A binder for this site on a WYL domain-containing protein from Bacillota faces two kinds of chemistry side by side: a helical surface of greasy side chains, and a neighbouring stretch where acidic groups alternate with tyrosine rings. It has to cover the first while finding polar partners for the second.

Target sequence: MRKSGRCSLKPKLEFADVLATLQTNIKIRIHKSIVDRVLDYCSYENFIPDDKEHYIVSFPFIENDYYYDIVLSFGDKCVCLEPLHVREKMKQRIYDIASLYKK

Starting nanobody: QVQLVESGGGLVQAGGSLRLSCAASGYTSYILISGWYRQAPGKERELVAGIVTVNGKTYYADSVKGRFTISRDNAKNTVYLQMNSLKPEDTAVYYCAALVLGRTLYIYWGQGTQVTVSS

The two are predicted to dock like this:
Amino acid sequence: MRKSGRCSLKPKLEFADVLATLQTNIKIRIHKSIVDRVLDYCSYENFIPDDKEHYIVSFPFIENDYYYDIVLSFGDKCVCLEPLHVREKMKQRIYDIASLYKK
Amino acid sequence: QVQLVESGGGLVQAGGSLRLSCAASGYTSYILISGWYRQAPGKERELVAGIVTVNGKTYYADSVKGRFTISRDNAKNTVYLQMNSLKPEDTAVYYCAALVLGRTLYIYWGQGTQVTVSS
């Protein structure tokens, strides 16, 4: 039952609360040439050098088509390492795109 | 970009049931959360039930838990609210809402459907 009858001191259920439960980070490996593009989405503290030309990045992510499209837009300069299910979904999207070009 | 059309509202006696439907059209691919808000006269609008597109997880306001069930038919882009054991305090305008996460975060609203529960 609602606790109405006076000004509520407890948060109501809102879309914002549900949205907060969906936010996560994924691990991507990027080539240094796209650092400035990736910085549009996170800060440099999310970056760890991997070799002379690459970084491992903890990248903000929500599992919807928009965020998959962002990561896909990085092209061959980015690979998703973790979590496995996101990596697999990226592989499937790339495979489907490549299939359109087989002819 | 997203249009939402509600149906299924009406007048029902206390203890009765209604099923609301919300058909989504337009650019629906970025809908992250769908749900139902309600607003009674003189009260703030409140989220009654929500469902997450990617995993189907559901959320309910305490006042409706056990009585209302939200579900989604992905093929039809339609969200349902099954309302059972209705009480006079459930009387409100019920709005379908969709949270779209793209370049911007935006909530789309239906026009609302009246639900009236007589005692």

Structures and outcomes here are all computed, so every effect is a prediction rather than a measurement. Numbering is sequential along each chain, not an antibody scheme. Changes are always in the binder, and each step starts from the running best, initially the starting nanobody.

## Step 1: positions 30, 102 and 103

The changes are Y to H at position 30, G to I at 102 and R to V at 103. In CDR1, Y30 lies against target D65 and Y66 and hydrogen-bonds to D69; the two CDR3 residues only graze Y66. Set against the running best, the variant is predicted to bind more weakly, and is dropped.

H30 merely brushes target Y66, I102 and V103 add nothing firm, and binder L101 loses its backbone hydrogen bond to target N64. The shorter histidine probably cannot reach the acid as tyrosine does.

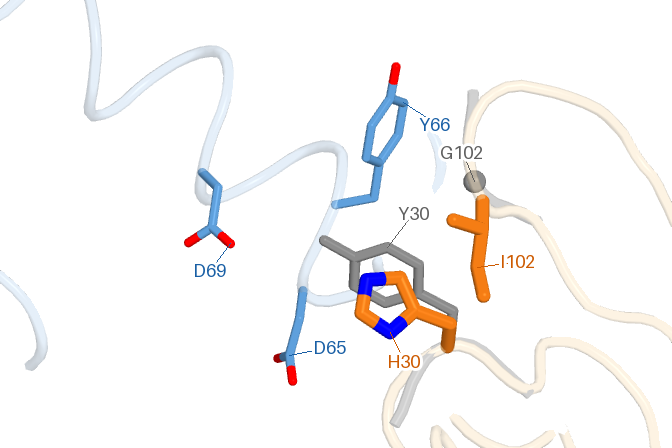
Y to H at 30 and G to I at 102 beside target D65, Y66 and D69, with old side chains gray, new ones orange and target residues blue. Dashes in these pictures mark polar contacts in a single prediction; only those that persist from model to model count as bonds in the text.

## Step 2: positions 33, 59 and 98

This step makes I to F at position 33, Y to I at 59 and A to Y at 98. I33 sits among target F15, V18, L19 and L22, Y59 covers L13 and V18, and A98 grazes F15. The changes sharply lower predicted binding and are discarded.

No reliable pose emerges. Two added rings may overcrowd the helical face, though losing Y59 could also matter.

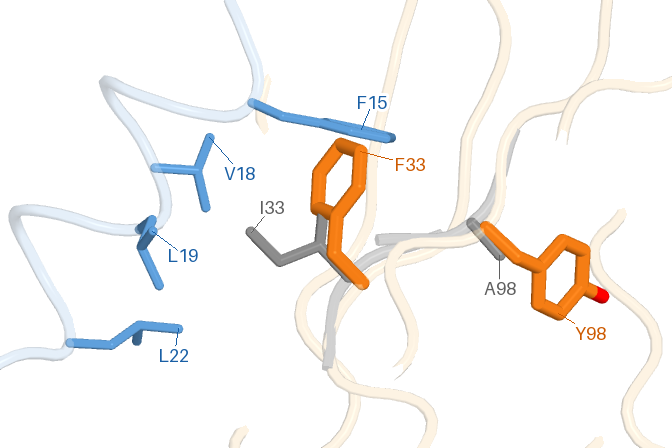
I to F at 33 and A to Y at 98, laid onto the earlier pose, with target F15, V18, L19 and L22.

## Step 3: positions 59, 102 and 103

The changes are Y to L at position 59, G to I at 102 and R to S at 103. CDR2's Y59 spans target L13 and V18, while the other two skim Y66. Modelled recognition is poorer, so the running best stands.

L59 keeps target V18 but misses L13. S103 settles against target Y66 and I102 only skims it, while binder L32 and I33 lose target L22 and L19, respectively. Thinner hydrophobic cover is a plausible cause.

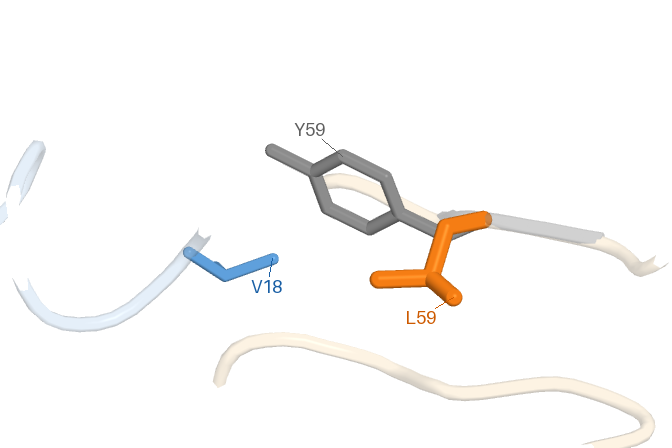
Y to L at 59 with target V18, the old binder laid onto the new pose.

## Step 4: positions 29, 35 and 59

Here the changes are S to N at position 29, G to V at 35 and Y to W at 59. S29 grazes target D65, G35 grazes F15, and Y59 covers L13 and V18. The prediction is a looser complex, which is set aside.

N29 meets target D65, V35 meets F15 and W59 keeps V18. However, the binder shifts, and its I33 loses target F15 and L19. Added bulk seems to displace existing packing.

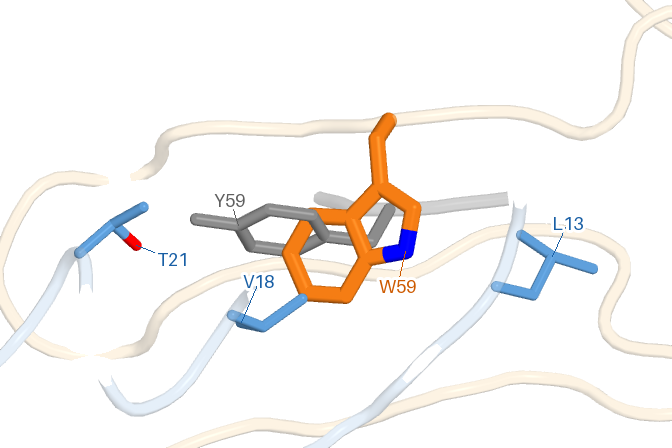
Y to W at 59 with target L13, V18 and T21.

## Step 5: positions 54 and 99

The changes are V to T at position 54 and L to R at 99. V54 rests on target E63, and L99, in CDR3, on F15 and L19. Compared with the running best, the variant is expected to bind far more weakly and goes no further.

It has no dependable pose. Arginine is the likelier cause, since covering a charge with hydrocarbon costs it its water, whereas threonine preserves valine's shape.

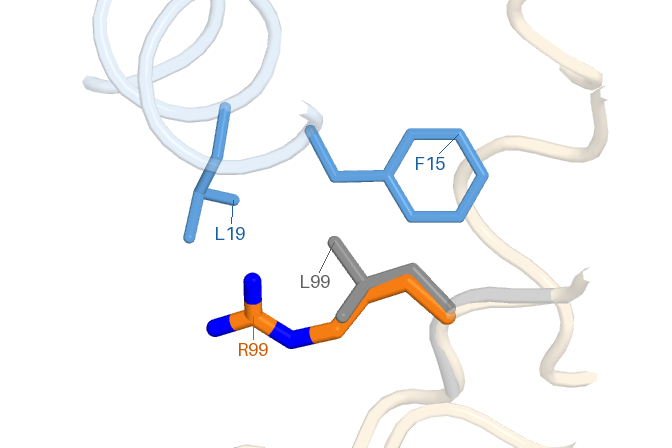
L to R at 99, laid onto the earlier pose, with target F15 and L19.

## Step 6: positions 29 and 34

This step makes S to R at position 29 and S to T at 34. The serines lightly touch target D65 and F15, respectively. The pair raises predicted binding and becomes the running best.

R29 forms salt bridges with target D65 and D69, although it also approaches the like charge of target R93. T34 still only brushes F15. Charge pairing may help, but the two changes are not tested apart.

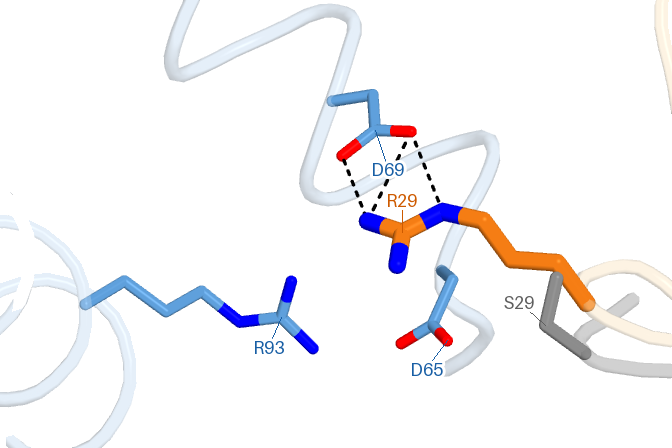
S to R at 29 with target D65, D69 and R93.

## Step 7: positions 32, 59 and 99

The changes are L to S at position 32, Y to K at 59 and L to V at 99. L32 bridges target L22 and I62; Y59 covers L13 and V18 and now hydrogen-bonds to T21; L99 lies on F15. Computed recognition is far poorer, and none is kept.

The binder finds no convincing placement. All three changes remove nonpolar surface, which probably leaves the helical face poorly covered.

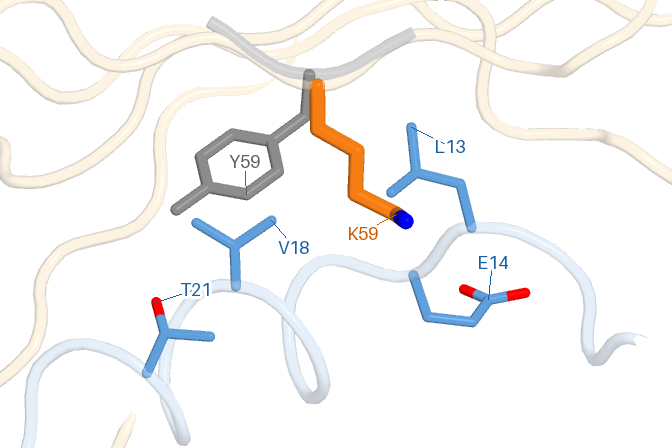
Y to K at 59, laid onto the earlier pose, with target L13, E14, V18 and T21.

## Step 8: positions 30 and 102

Next come Y to R at position 30 and G to R at 102. Y30 engages target D65, Y66 and D69, while G102 grazes Y66. The modelled complex is much looser than the running best, which stays.

R30 contacts only target Y66, R102 just skims it, and binder R29 loses its salt bridge to target D69. Nearby acids evidently do not guarantee an arginine a partner; geometry matters too.

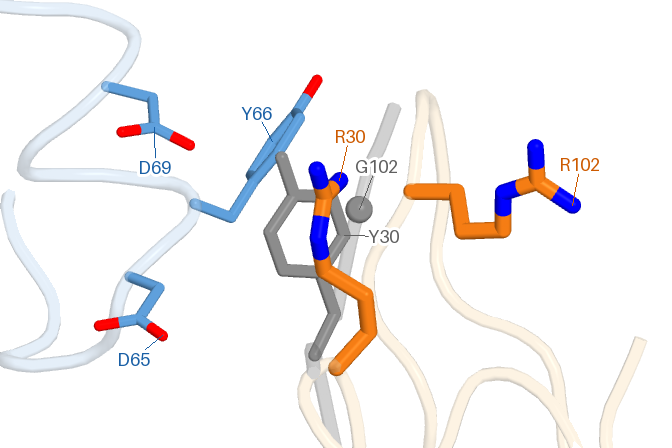
Y to R at 30 and G to R at 102 with target D65, Y66 and D69.

## Step 9: positions 30 and 52

The changes are Y to D at position 30 and V to Y at 52. Y30 contacts target D65, Y66 and D69, and V52 touches L22. Against the running best, predicted binding is far weaker, so both are discarded.

Y52 still meets target L22, but D30 gives up the ring packing and hydrogen bond and puts a negative charge near target D65. Repulsion probably compounds the lost contacts.

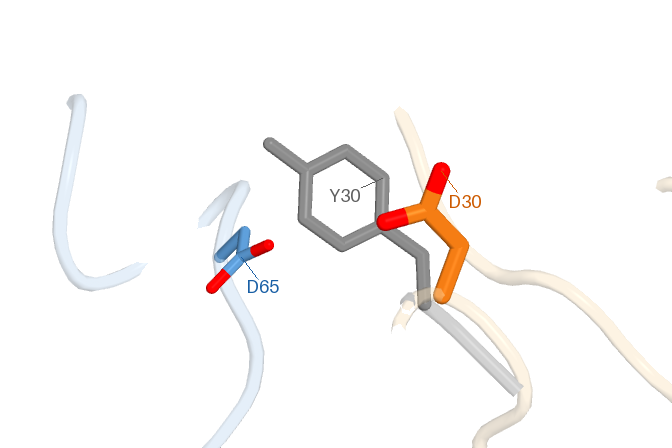
Y to D at 30 with target D65, the old binder laid onto the new pose.

## Step 10: positions 101, 102 and 105

In CDR3, the changes are L to F at position 101, G to V at 102 and L to M at 105. L101 touches target I62 and Y67 and bonds through its backbone to N64; G102 grazes Y66; L105 lies on L19. Together they lower expected binding and are dropped.

F101 adds target L19 but loses the backbone bond, V102 meets Y66, and M105 mostly withdraws from L19. Larger residues may disturb the loop's fit.

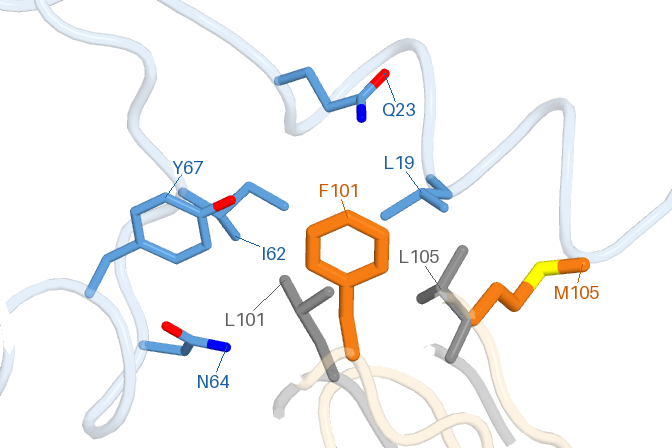
L to F at 101 and L to M at 105 with target L19, Q23, I62, N64 and Y67.

## Step 11: positions 101 and 103

This step makes L to V at position 101 and R to P at 103. L101 contacts target I62, N64 and Y67, while R103 skims Y66. Predicted recognition is better, and the variant becomes the running best.

V101 gives up target I62 but keeps Y67 and the backbone bond to N64. P103 rests on target Y66, and binder Y37 gains a hydrogen bond to target F15's backbone. Proline suits an aromatic face and may steady the loop, though its share is not isolated.

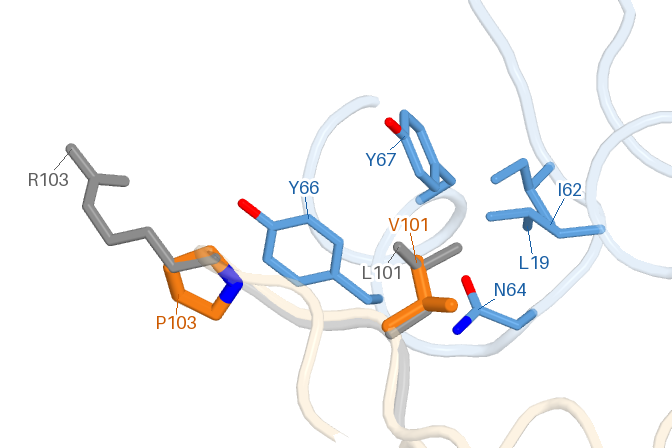
L to V at 101 and R to P at 103 with target L19, I62, N64, Y66 and Y67.

## Step 12: positions 29, 30 and 102

The changes are R to Y at position 29, Y to W at 30 and G to Y at 102. R29 pairs with target D65 and D69, Y30 contacts both and Y66, and G102 grazes Y66. The prediction is a much looser complex, leaving the running best unchanged.

Y29 hydrogen-bonds to target D69 and D65's backbone, while W30 and Y102 both lie on Y66. Binder V101 loses its bond to target N64, and contacts with L22 and E63 are lost, suggesting that the rings crowd the site.

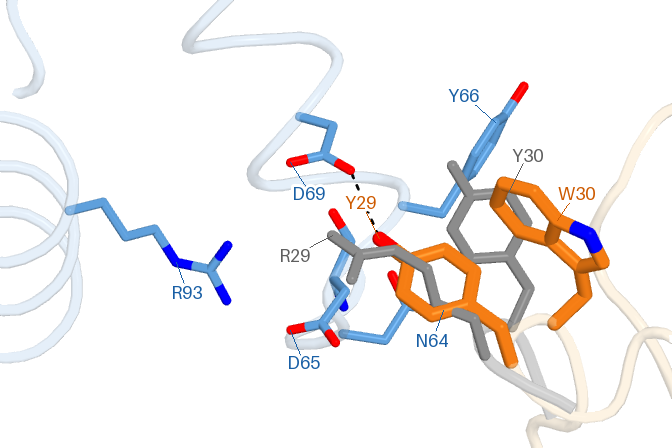
R to Y at 29 and Y to W at 30 with target N64, D65, Y66, D69 and R93.

## Step 13: positions 98, 101 and 107

Here the changes are A to Y at position 98, V to H at 101 and I to W at 107. A98 grazes target F15, I107 rests on it, and V101 engages N64 and Y67. Beside the running best, the variant is predicted to bind far more weakly and is set aside.

Y98 finds no stable partner, H101 meets target Y66 and Y67 without the N64 bond, and W107 stays on F15. The binder shifts, its L32 and I33 both leaving target L22, plausibly because of the extra bulk.

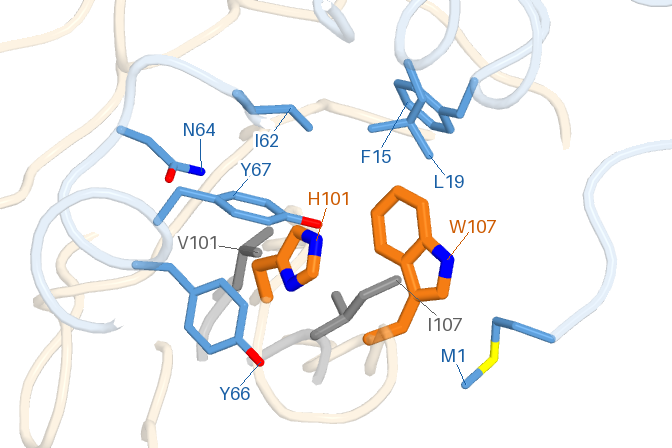
V to H at 101 and I to W at 107 with target M1, F15, L19, I62, N64, Y66 and Y67.

## Step 14: positions 54, 101 and 105

The changes are V to T at position 54, V to L at 101 and L to T at 105. V54 rests on target E63, V101 engages N64 and Y67, and L105 now only brushes L19. The set raises computed binding and becomes the running best.

T54 hydrogen-bonds to target E63's backbone, L101 reaches I62, N64, Y66 and Y67, and T105 has no lasting contact. Binder I31 gains a backbone bond to target N64. A closer fit along this loop probably helps, and tolerance of T54 supports blaming arginine in step 5.

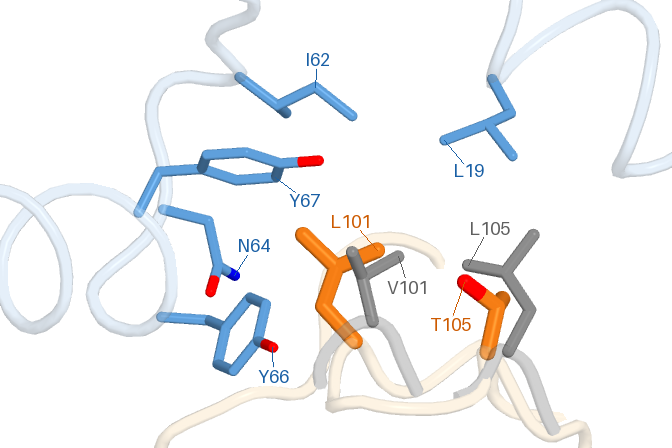
V to L at 101 and L to T at 105 with target L19, I62, N64, Y66 and Y67.

## Step 15: positions 29 and 54

This step makes R to S at position 29 and T to F at 54. R29 pairs with target D65 and D69, and T54 bonds to E63's backbone. Modelled recognition is essentially intact, and the running best is retained.

S29 still touches target D65, F54 lies on L22 and E63, and binder Y30 gains a backbone bond to target N64. Either the lost polar interactions are worth little, or the new contacts offset them.

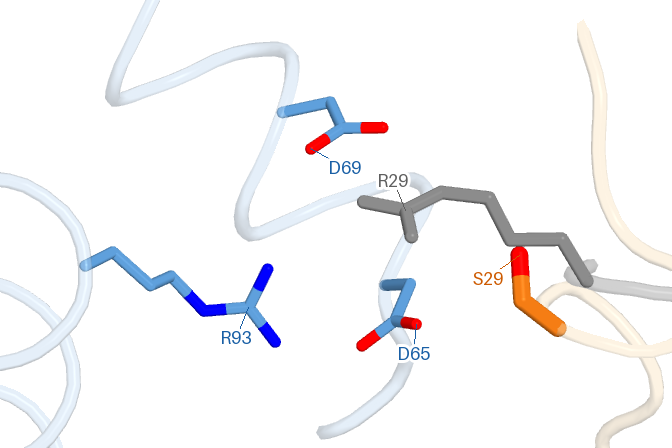
R to S at 29 with target D65, D69 and R93.

## Step 16: positions 29 and 32

The changes are R to I at position 29 and L to Q at 32. R29 pairs with target D65 and D69, and L32 bridges L22 and I62. The complex is predicted to be much looser, and the variant is dropped.

I29 only skims target D65. Q32 keeps L22 and hydrogen-bonds to N64 but loses I62, while binder I31 and L101 lose their N64 contacts. Since step 15 tolerates losing the arginine, an amide in leucine's greasy seat is the stronger suspect.

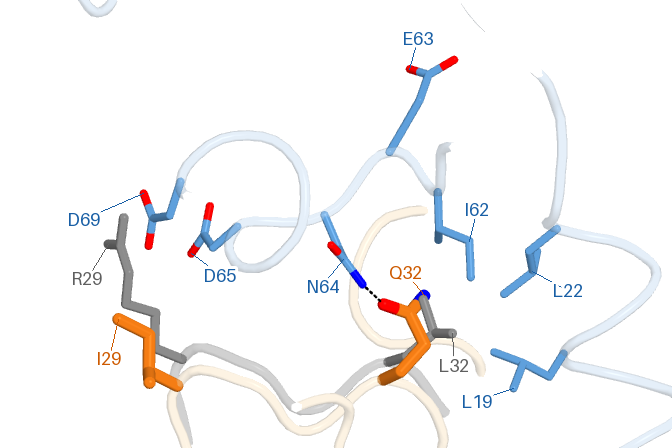
L to Q at 32 and R to I at 29 with target L19, L22, I62, E63, N64, D65 and D69.

## What the site asks of a binder

The best design overall comes from step 14 and carries R29, T34, T54, P103 and T105. It is predicted to bind far better than the start, with a confidently modelled interface.

Final sequence: QVQLVESGGGLVQAGGSLRLSCAASGYTRYILITGWYRQAPGKERELVAGIVTTNGKTYYADSVKGRFTISRDNAKNTVYLQMNSLKPEDTAVYYCAALVLGPTTYIYWGQGTQVTVSS

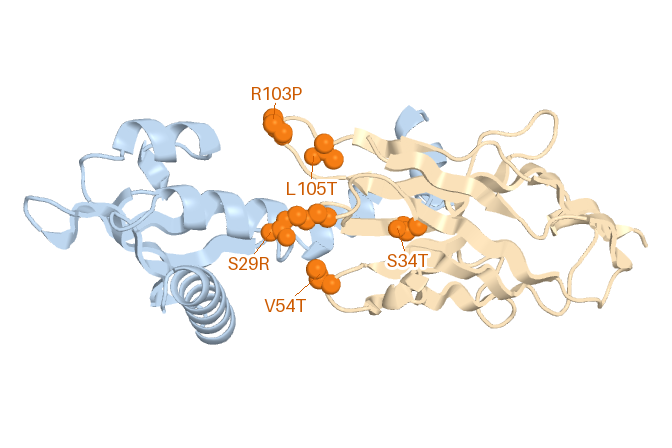
The final complex, with the target pale blue, the binder pale orange and side chains that differ from the start as orange spheres.

The predictions favor moderately sized aliphatic residues at binder positions 32, 33, 99 and 107, covering target F15, V18, L19, L22 and I62, with Y59 spanning target L13 and V18. Framework residues Y37 and L47 also enclose target F15, and binder E44 and D62 pair with target K12 and K10, though these four are untested.

On the acidic side, they favor binder Y30, whose ring packs while its hydroxyl can reach target D69, along with leucine or valine at 101, glycine at 102 and proline at 103. Backbone hydrogen bonds to target N64 recur in the improved designs. R29 and T54 suit their polar neighbours but appear replaceable.

Since changes come in groups, these preferences are inferences. The predictions argue against polar or charged side chains on the greasy face, extra bulk around target F15, an acid beside target D65, and any of the tested replacements for binder Y30, Y59 or G102.